Interviewer: A helix glutamate stands out at this site on a Bradyrhizobium response regulator, drawing several hydrogen bonds from an antibody Fv.

The target: MAHTLNIISVVCDDQSVREPLMDMIIAAGCVAELFRSADEFLSSKSDIRTSCLIADMQLTSASGLDLYEQLIASGKTIPTILLVAGPDDDNRARALQAGVSQVLRKPFDKGELLACIKSTFKDRKTIRGRP

The starting Fv: VH: EVQLVESGGGLMRPGGSLKLSCAASGFTFSKFRMSWVRQTPEKRLEWVAYISARGSVSYYADTEKGRFTISRDNAKNTLYLQLSSLKIEDTAMYYCVREEFFKRILDYWGQGTSVTVSS VL: DIKMTQSPSSMYASLGERVTFTCKASQDIDDRLSWFQQRPGKSPKTLIYRANTLKDGVPSRFSGSGSGQDYSLTISSLEYEDMGVYFCLQSYYITYTFGGGTKLELK

Modelled complex:
């Protein structure tokens, strides 16, 4: 029986972050889709097929939290991991209160990322039975 | 129809404070990113700030750092701009502007509220 | 901060003429450029977004072009209601920047 492939979409304008993330996602047995901007992600229609969104808090013309809020406003409930830089406790709390699944501080190691992905897919599996 | 109605402008002295309001109607306010844009007496347009659809993040022009606060109350369909430590160069018509995020378009403008700062 | 330079700062033109305004960004803005019209005594009105897409209800005599750092707005046949000031805006970066405007007057 073929495995169910989970698509993880990465929205980040820094190639030095995107490419290692792709490697980690593939190593976790998922499909990685990479986007340089929120606009590129939304234009590709990947939001329909994305199992988990990893978005940088700092994007060129918006924040990753802006993108998340807009997805919610459009009726799309994609489990989301936000990447933040430095000590950003206020933005972390704000993101979690807004419904973001996890906030991951850069720099992070592979184990931290995989734990976030695993936790996020656990939550998705609890709502998987919906029509 | 989309309507944006600004209020709260007036004549102020330097160092004063003022809170502008924008009442929104004719659309689902909580779906849209909102901006304040001002027009100086020299007729230049200056973007002041925007706030995300649910209010979780906001960004400001560098010249307004620390003096202005954008906020929104989605239950009241109202956008706010708190102006503090006013300067003569803050004299302008202040516009409330709606942004459609997916299209990256500032698509509706209010009629503006006037702020004059003079000694 | 990114600088937006509009040219010319003002111009005179006759009804029926083809007019073109330019807007130059100090860095690549990836087509995140909008054009606005402000008629005398009125609020600004959006004409074009994403460099070349007309907002619904804008007459087809308006068109936008360009890419990268260099953008243009063209009115193919000037009409009386087209008098006013035209502004460009970049929305590629997290902080937005308007150009200085181009004033269009009848000859």
């Amino acid at each position: 029986m073929a495995h169910t492939l989970n698509i993880i979409s990465v929205v980040c304008d820094d190639q030095s972050v995107r490419e290692p993330l792709m490697d980690m996602i593939i190593a976790a047995g998922c499909v990685a889709e990479l986007f340089r901007s929120a606009d590129e992600f939304l234009s590709s229609k990947s939001d329909i097929r994305t199992s988990c969104l990893i978005a940088d808090m700092q994007l060129t013309s918006a924040s990753g939290l802006d993108l998340y809020e807009q997805l919610i406003a459009s009726g799309k409930t994609i489990p989301t991991i936000l990447l933040v830089a430095g000590p950003d406790d206020d933005n972390r709390a704000r993101a979690l209160q807004a419904g973001v699944s996890q906030v991951l501080r850069k720099p992070f190691d592979k184990g931290e990322l995989l734990a976030c992905i695993k936790s996020t897919f656990k939550d998705r599996k609890t709502i998987r039975g919906r029509p | 129809e989309v309507q944006l109605v600004e209020s709260g402008g007036g004549l102020m002295r330097p160092g004063g404070s003022l809170k502008l309001s924008c009442a929104a109607s004719g659309f689902t306010f909580s779906k849209f990113r909102m901006s304040w844009v001002r027009q100086t007496p020299e007729k230049r347009l200056e973007w002041v700030a925007y706030i995300s659809a649910r209010g979780s993040v906001s960004y400001y022009a560098d010249t307004e750092k620390g003096r202005f606060t954008i906020s929104r109350d989605n239950a009241k369909n109202t956008l706010y701009l708190q102006l503090s430590s006013l300067k003569i160069e803050d004299t302008a018509m202040y516009y409330c502007v709606r942004e459609e995020f997916f299209k990256r378009i500032l698509d509706y403008w209010g009629q503006g509220t006037s702020v004059t700062v003079s000694s | 901060d990114i600088k937006m330079t509009q040219s010319p700062s003002s111009m005179y033109a006759s009804l029926g003429e083809r007019v073109t305004f330019t807007c130059k960004a100090s860095q690549d803005i990836d087509d995140r450029l909008s054009w606005f019209q402000q008629r005398p005594g009125k609020s600004p009105k959006t004409l074009i977004y994403r460099a070349n897409t007309l907002k619904d209800g804008v007459p087809s005599r308006f068109s936008g072009s360009g890419s990268g750092q260099d953008y243009s707005l063209t009115i193919s046949s000037l009409e009386y209601e087209d008098m006013g000031v035209y502004f460009c805006l970049q929305s590629y970066y997290i902080t937005y920047t308007f150009g200085g405007g181009t004033k269009l007057e009848l000859k």

What holds them together?

Designer: Heavy-chain Ser52, Arg54 and Ser56 surround that glutamate, target Glu69, while arginines pair with target Asp39 and Asp66. Numbering is sequential along each chain. Structures and outcomes alike are computed predictions, not measurements.

Interviewer: True or false: heavy-chain R54F, S56H and F101T weaken predicted binding.

Designer: True, greatly, and no reliable arrangement emerges. Ser56 hydrogen-bonds to target Glu69, Arg54 lies against Ile72, and Phe101 covers a patch around Leu42. Histidine may crowd the serine's place, and threonine offers less nonpolar surface, but the effects are inseparable.

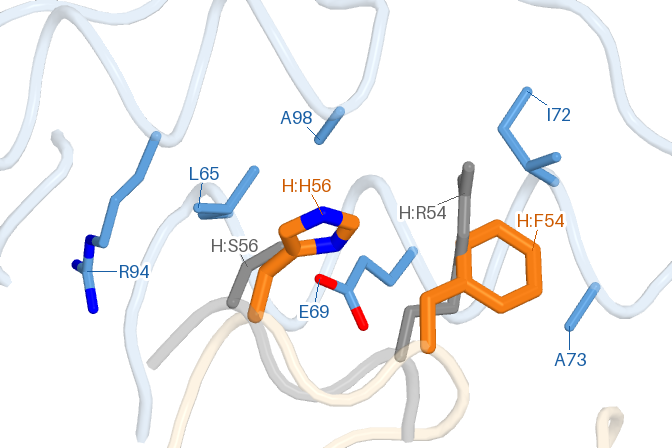
Heavy-chain S56H and R54F near target Glu69 and Ile72, with old side chains gray, new ones orange and target residues blue. These views use one predicted model apiece and draw its polar contacts as dashes; the text goes by what most predictions agree on, which may be fewer bonds.

Interviewer: With heavy-chain S30A, Y50F and Y59R, would binding strengthen?

Designer: No, it is predicted to weaken sharply, leaving the placement uncertain. Tyr59 rests on target Ser63, while Ser30 and Tyr50 only graze the target. Such modest contacts don't explain the loss.

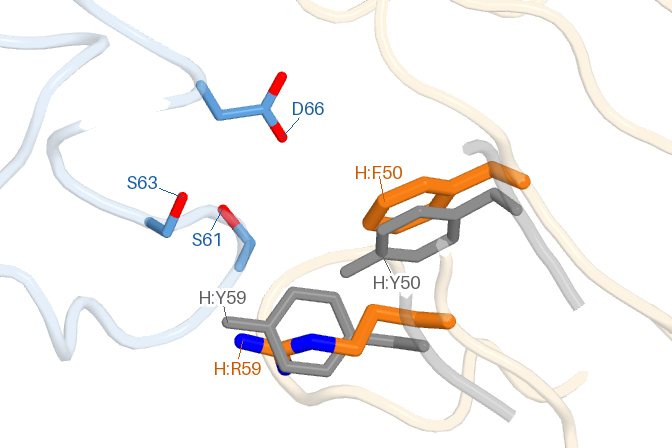
Heavy-chain Y50F and Y59R near target Ser61, Ser63 and Asp66.

Interviewer: Do heavy-chain R104A and light-chain Y92L leave binding unchanged?

Designer: No, predicted binding plunges, with no dependable complex. Alanine cannot replace Arg104's salt bridge to target Asp39, a plausible cause, though Tyr92's contact with Thr60 may also matter.

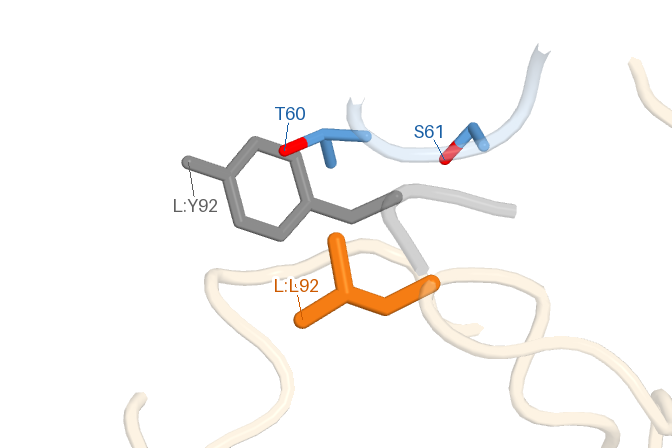
Light-chain Y92L beside target Thr60 and Ser61.

Interviewer: After heavy-chain R54L and Y59V with light-chain D30E, does binding go down?

Designer: No, predicted binding rises greatly, making this the baseline. Leu54 keeps the backbone bond to target Glu69 and offers Ile72 a nonpolar partner, while Val59 gives up Ser63. Glu30, longer than aspartate, reaches target Arg36 for a salt bridge, and light-chain Arg50 gains one with Asp39. The added charge pairs may account for some of the gain.

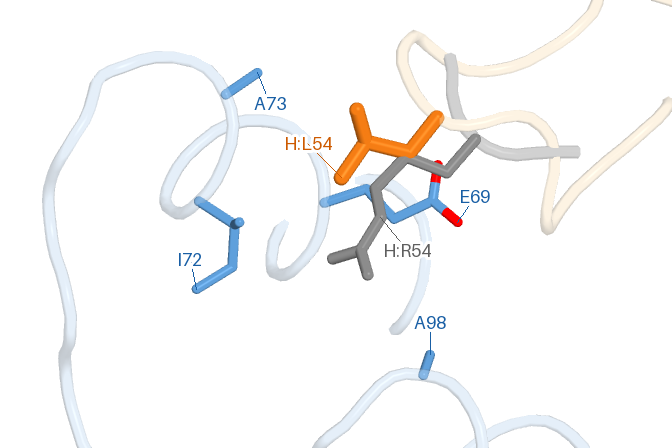
Heavy-chain R54L near target Glu69 and Ile72.

Interviewer: True or false: heavy-chain F102A with light-chain R32Y and Y93K weakens binding.

Designer: False, predicted binding strengthens, and all three carry forward. Ala102 still touches target Leu42, so a ring seems unnecessary there. Tyr32 trades a salt bridge with Asp39 for hydrogen bonds to Ser37 and Asp39, while Lys93 largely withdraws from Thr60. Heavy-chain Tyr50 gains a hydrogen bond to Asp66, and Arg104 loses one to Ser61's backbone.

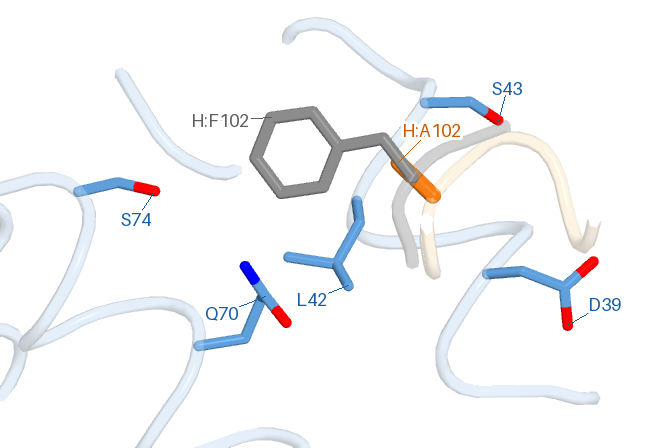
Heavy-chain F102A near target Leu42 and Gln70.

Interviewer: Would heavy-chain S30Y, S52T and A102S strengthen binding?

Designer: No, the prediction is far weaker. Tyr30 settles against target Ala73, Thr52 keeps the Glu69 bond and touches Asp66, and polar Ser102 meets nonpolar Leu42. However, heavy-chain Tyr50 loses its bond to Asp66, and Gly55 its bond to Glu69. The new contacts apparently don't compensate.

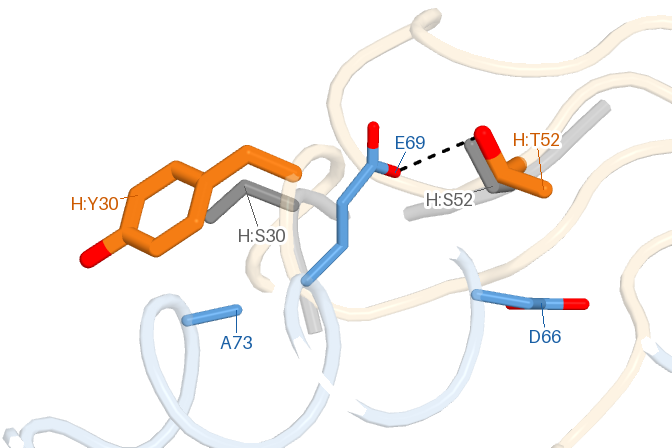
Heavy-chain S52T and S30Y near target Asp66, Glu69 and Ala73.

Interviewer: Do heavy-chain Y50F and R104S leave binding unchanged?

Designer: No, expected binding drops steeply, and the docking becomes doubtful. Phenylalanine lacks the hydroxyl that bonds to target Asp66, and serine lacks the charge that pairs with Asp39. Either loss could be responsible.

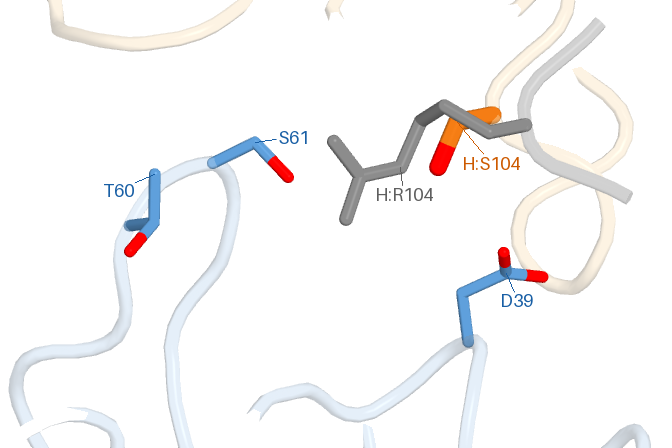
Heavy-chain R104S near target Asp39 and Ser61.

Interviewer: Does binding fall after heavy-chain K31N and Y50N?

Designer: Yes, by a lot in the prediction. Asn31 preserves the backbone bond to target Gln70, but Asn50 loses Asp66, probably being too short. That points toward position 50, although removing a lysine near this acidic surface could contribute.

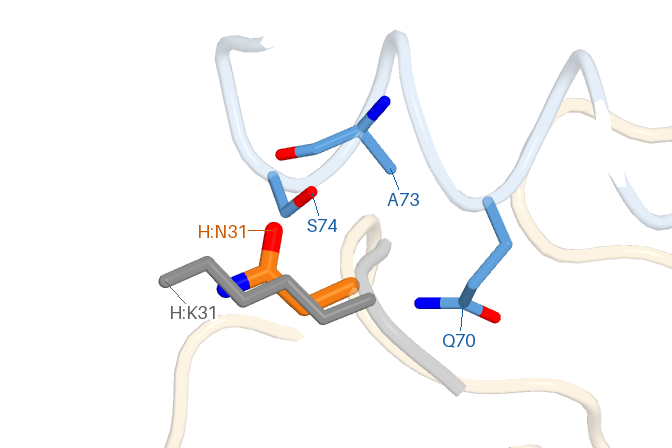
Heavy-chain K31N near target Gln70 and Ala73.

Interviewer: True or false: heavy-chain Y50S and G55A with light-chain I94L weaken binding.

Designer: True, severely in the model, which cannot place the Fv with certainty. Serine probably cannot reach target Asp66. Alanine may strain the turn where Gly55's backbone bonds to Glu69, and leucine reshapes the contact with Ser61.

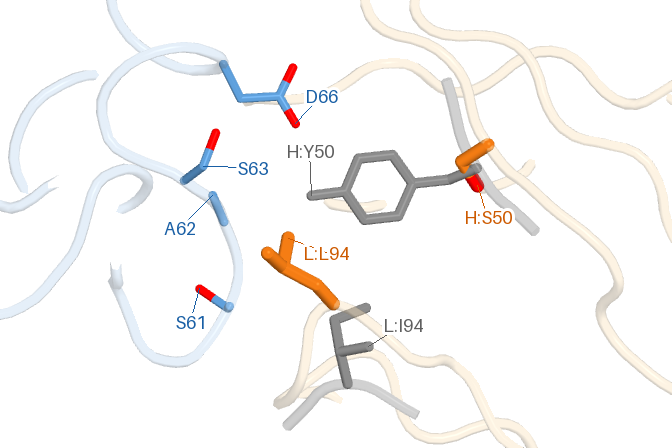
Light-chain I94L and heavy-chain Y50S near target Ser61 and Asp66.

Interviewer: If the Fv carried heavy-chain A53R with light-chain Y32K and Y92L, would binding strengthen?

Designer: No, predicted binding is much weaker, with no trustworthy structure. Ala53 skims target Glu69, Gln70 and Ala73, where arginine may not fit. The light chain also gives up the tyrosines that meet Ser37, Asp39 and Thr60.

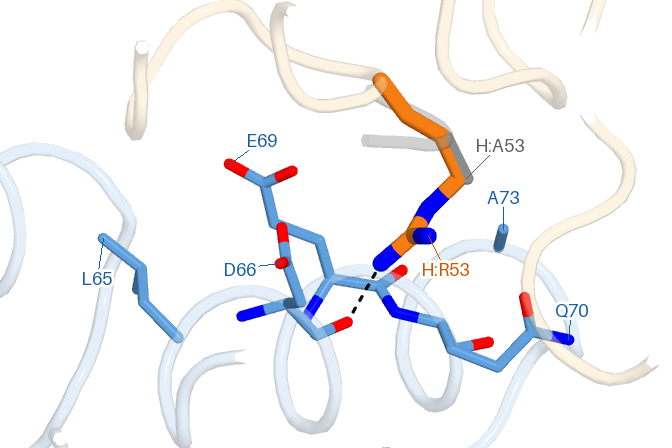
Heavy-chain A53R near target Glu69, Gln70 and Ala73.

Interviewer: Do heavy-chain F101L and light-chain I94M leave binding unchanged?

Designer: No, predicted binding goes up, and this becomes the baseline. Phe101 touches target Ala38, Leu42, Ala62 and Gln70, whereas Leu101 keeps only Leu42. Met94 rests on Ser61 as isoleucine does. These flexible, nonpolar side chains may fit more comfortably, but the contacts don't explain the gain.

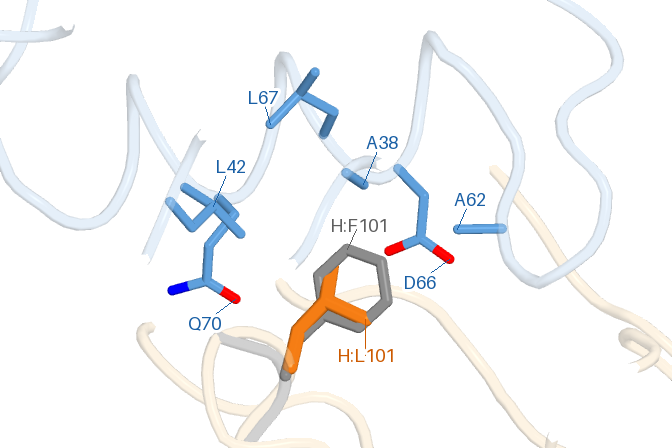
Heavy-chain F101L near target Ala38, Leu42, Ala62 and Gln70.

Interviewer: After heavy-chain Y50F and S52R with light-chain Y32F, does binding go down?

Designer: Yes, predicted binding falls heavily, and the orientation is unresolved. Arginine may overfill the space where Ser52 bonds to target Glu69, and Phe32 lacks the hydroxyl for Ser37 and Asp39. Tyr50 only brushes Asp66 in this baseline, so its role is less clear.

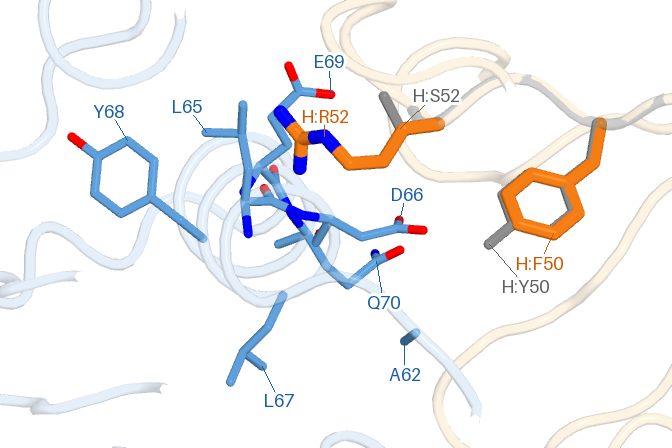
Heavy-chain S52R and Y50F, laid onto the baseline's pose, near target Asp66 and Glu69.

Interviewer: True or false: heavy-chain F32Y and V57T weaken binding.

Designer: True, predicted binding weakens. Neither residue at position 32 makes lasting target contact. Val57 sits against target Leu65, which the similarly sized but polar threonine scarcely reaches, suggesting that this spot prefers a nonpolar partner.

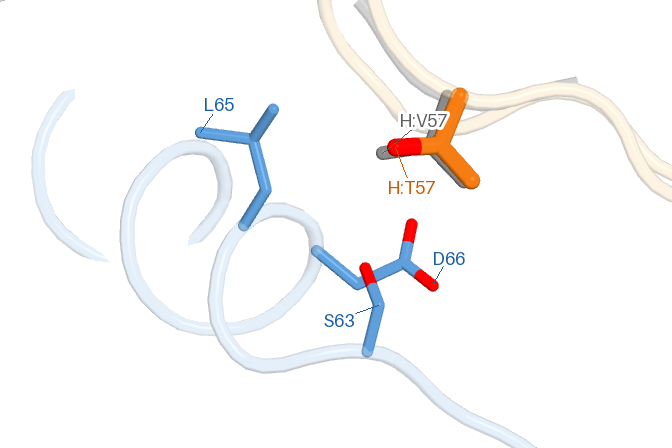
Heavy-chain V57T near target Ser63, Leu65 and Asp66.

Interviewer: Would heavy-chain S30T, L54F and G55Y strengthen binding?

Designer: No, it is expected to weaken. Thr30 grazes target Ala73 just as serine does, and Phe54 adds Ala73 to leucine's contacts. But Tyr55 loses the backbone bond to Glu69, perhaps because the turn needs glycine's flexibility, and light-chain Tyr92 leaves Thr60.

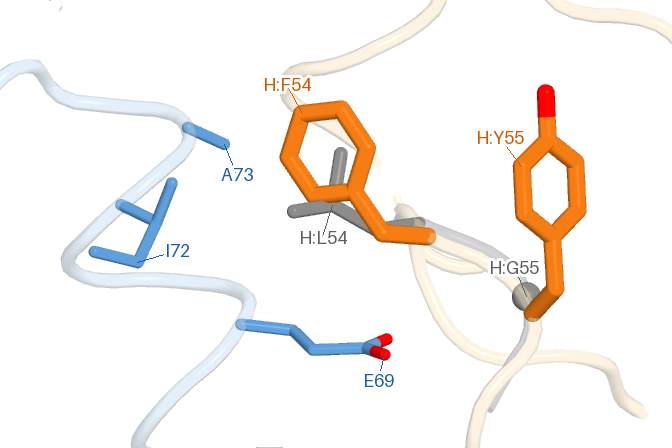
Heavy-chain L54F and G55Y near target Glu69, Ile72 and Ala73.

Interviewer: Which design is best overall?

Designer: The one with heavy-chain R54L, Y59V, F101L and F102A and light-chain D30E, R32Y, Y93K and I94M. It is predicted to bind far better than the start, with a confidently modelled interface.

Its sequence: VH: EVQLVESGGGLMRPGGSLKLSCAASGFTFSKFRMSWVRQTPEKRLEWVAYISALGSVSVYADTEKGRFTISRDNAKNTLYLQLSSLKIEDTAMYYCVREELAKRILDYWGQGTSVTVSS VL: DIKMTQSPSSMYASLGERVTFTCKASQDIEDYLSWFQQRPGKSPKTLIYRANTLKDGVPSRFSGSGSGQDYSLTISSLEYEDMGVYFCLQSYKMTYTFGGGTKLELK

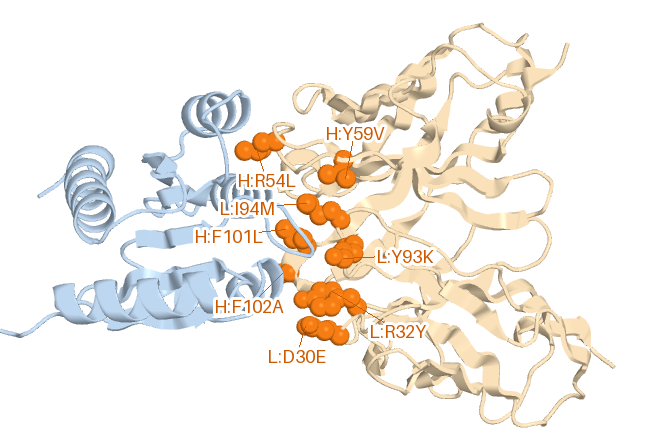
The final complex, target pale blue and Fv pale orange, with changed side chains as orange spheres.

Interviewer: What does this target want from a binder?

Designer: The predictions favor charged and hydrogen-bonding partners for its acids. Target Asp39 takes heavy-chain Arg104 and light-chain Arg50 and Tyr32, and Asp66 takes heavy-chain Arg33. Glu69 takes a compact heavy-chain loop with Ser52, Gly55 and Ser56. Target Arg36 pairs with light-chain Glu30.

They also favor aliphatic side chains on the nonpolar spots: heavy-chain Leu54 at target Ile72, Val57 at Leu65, and Leu101 and Ala102 at Leu42. Light-chain Tyr92 and Met94 cover target Thr60 and Ser61.

They disfavor enlarging the small residues around target Glu69, making those nonpolar contacts polar, and replacing heavy-chain Tyr50 or Arg104. Every design combines changes, so each single-position preference remains an inference.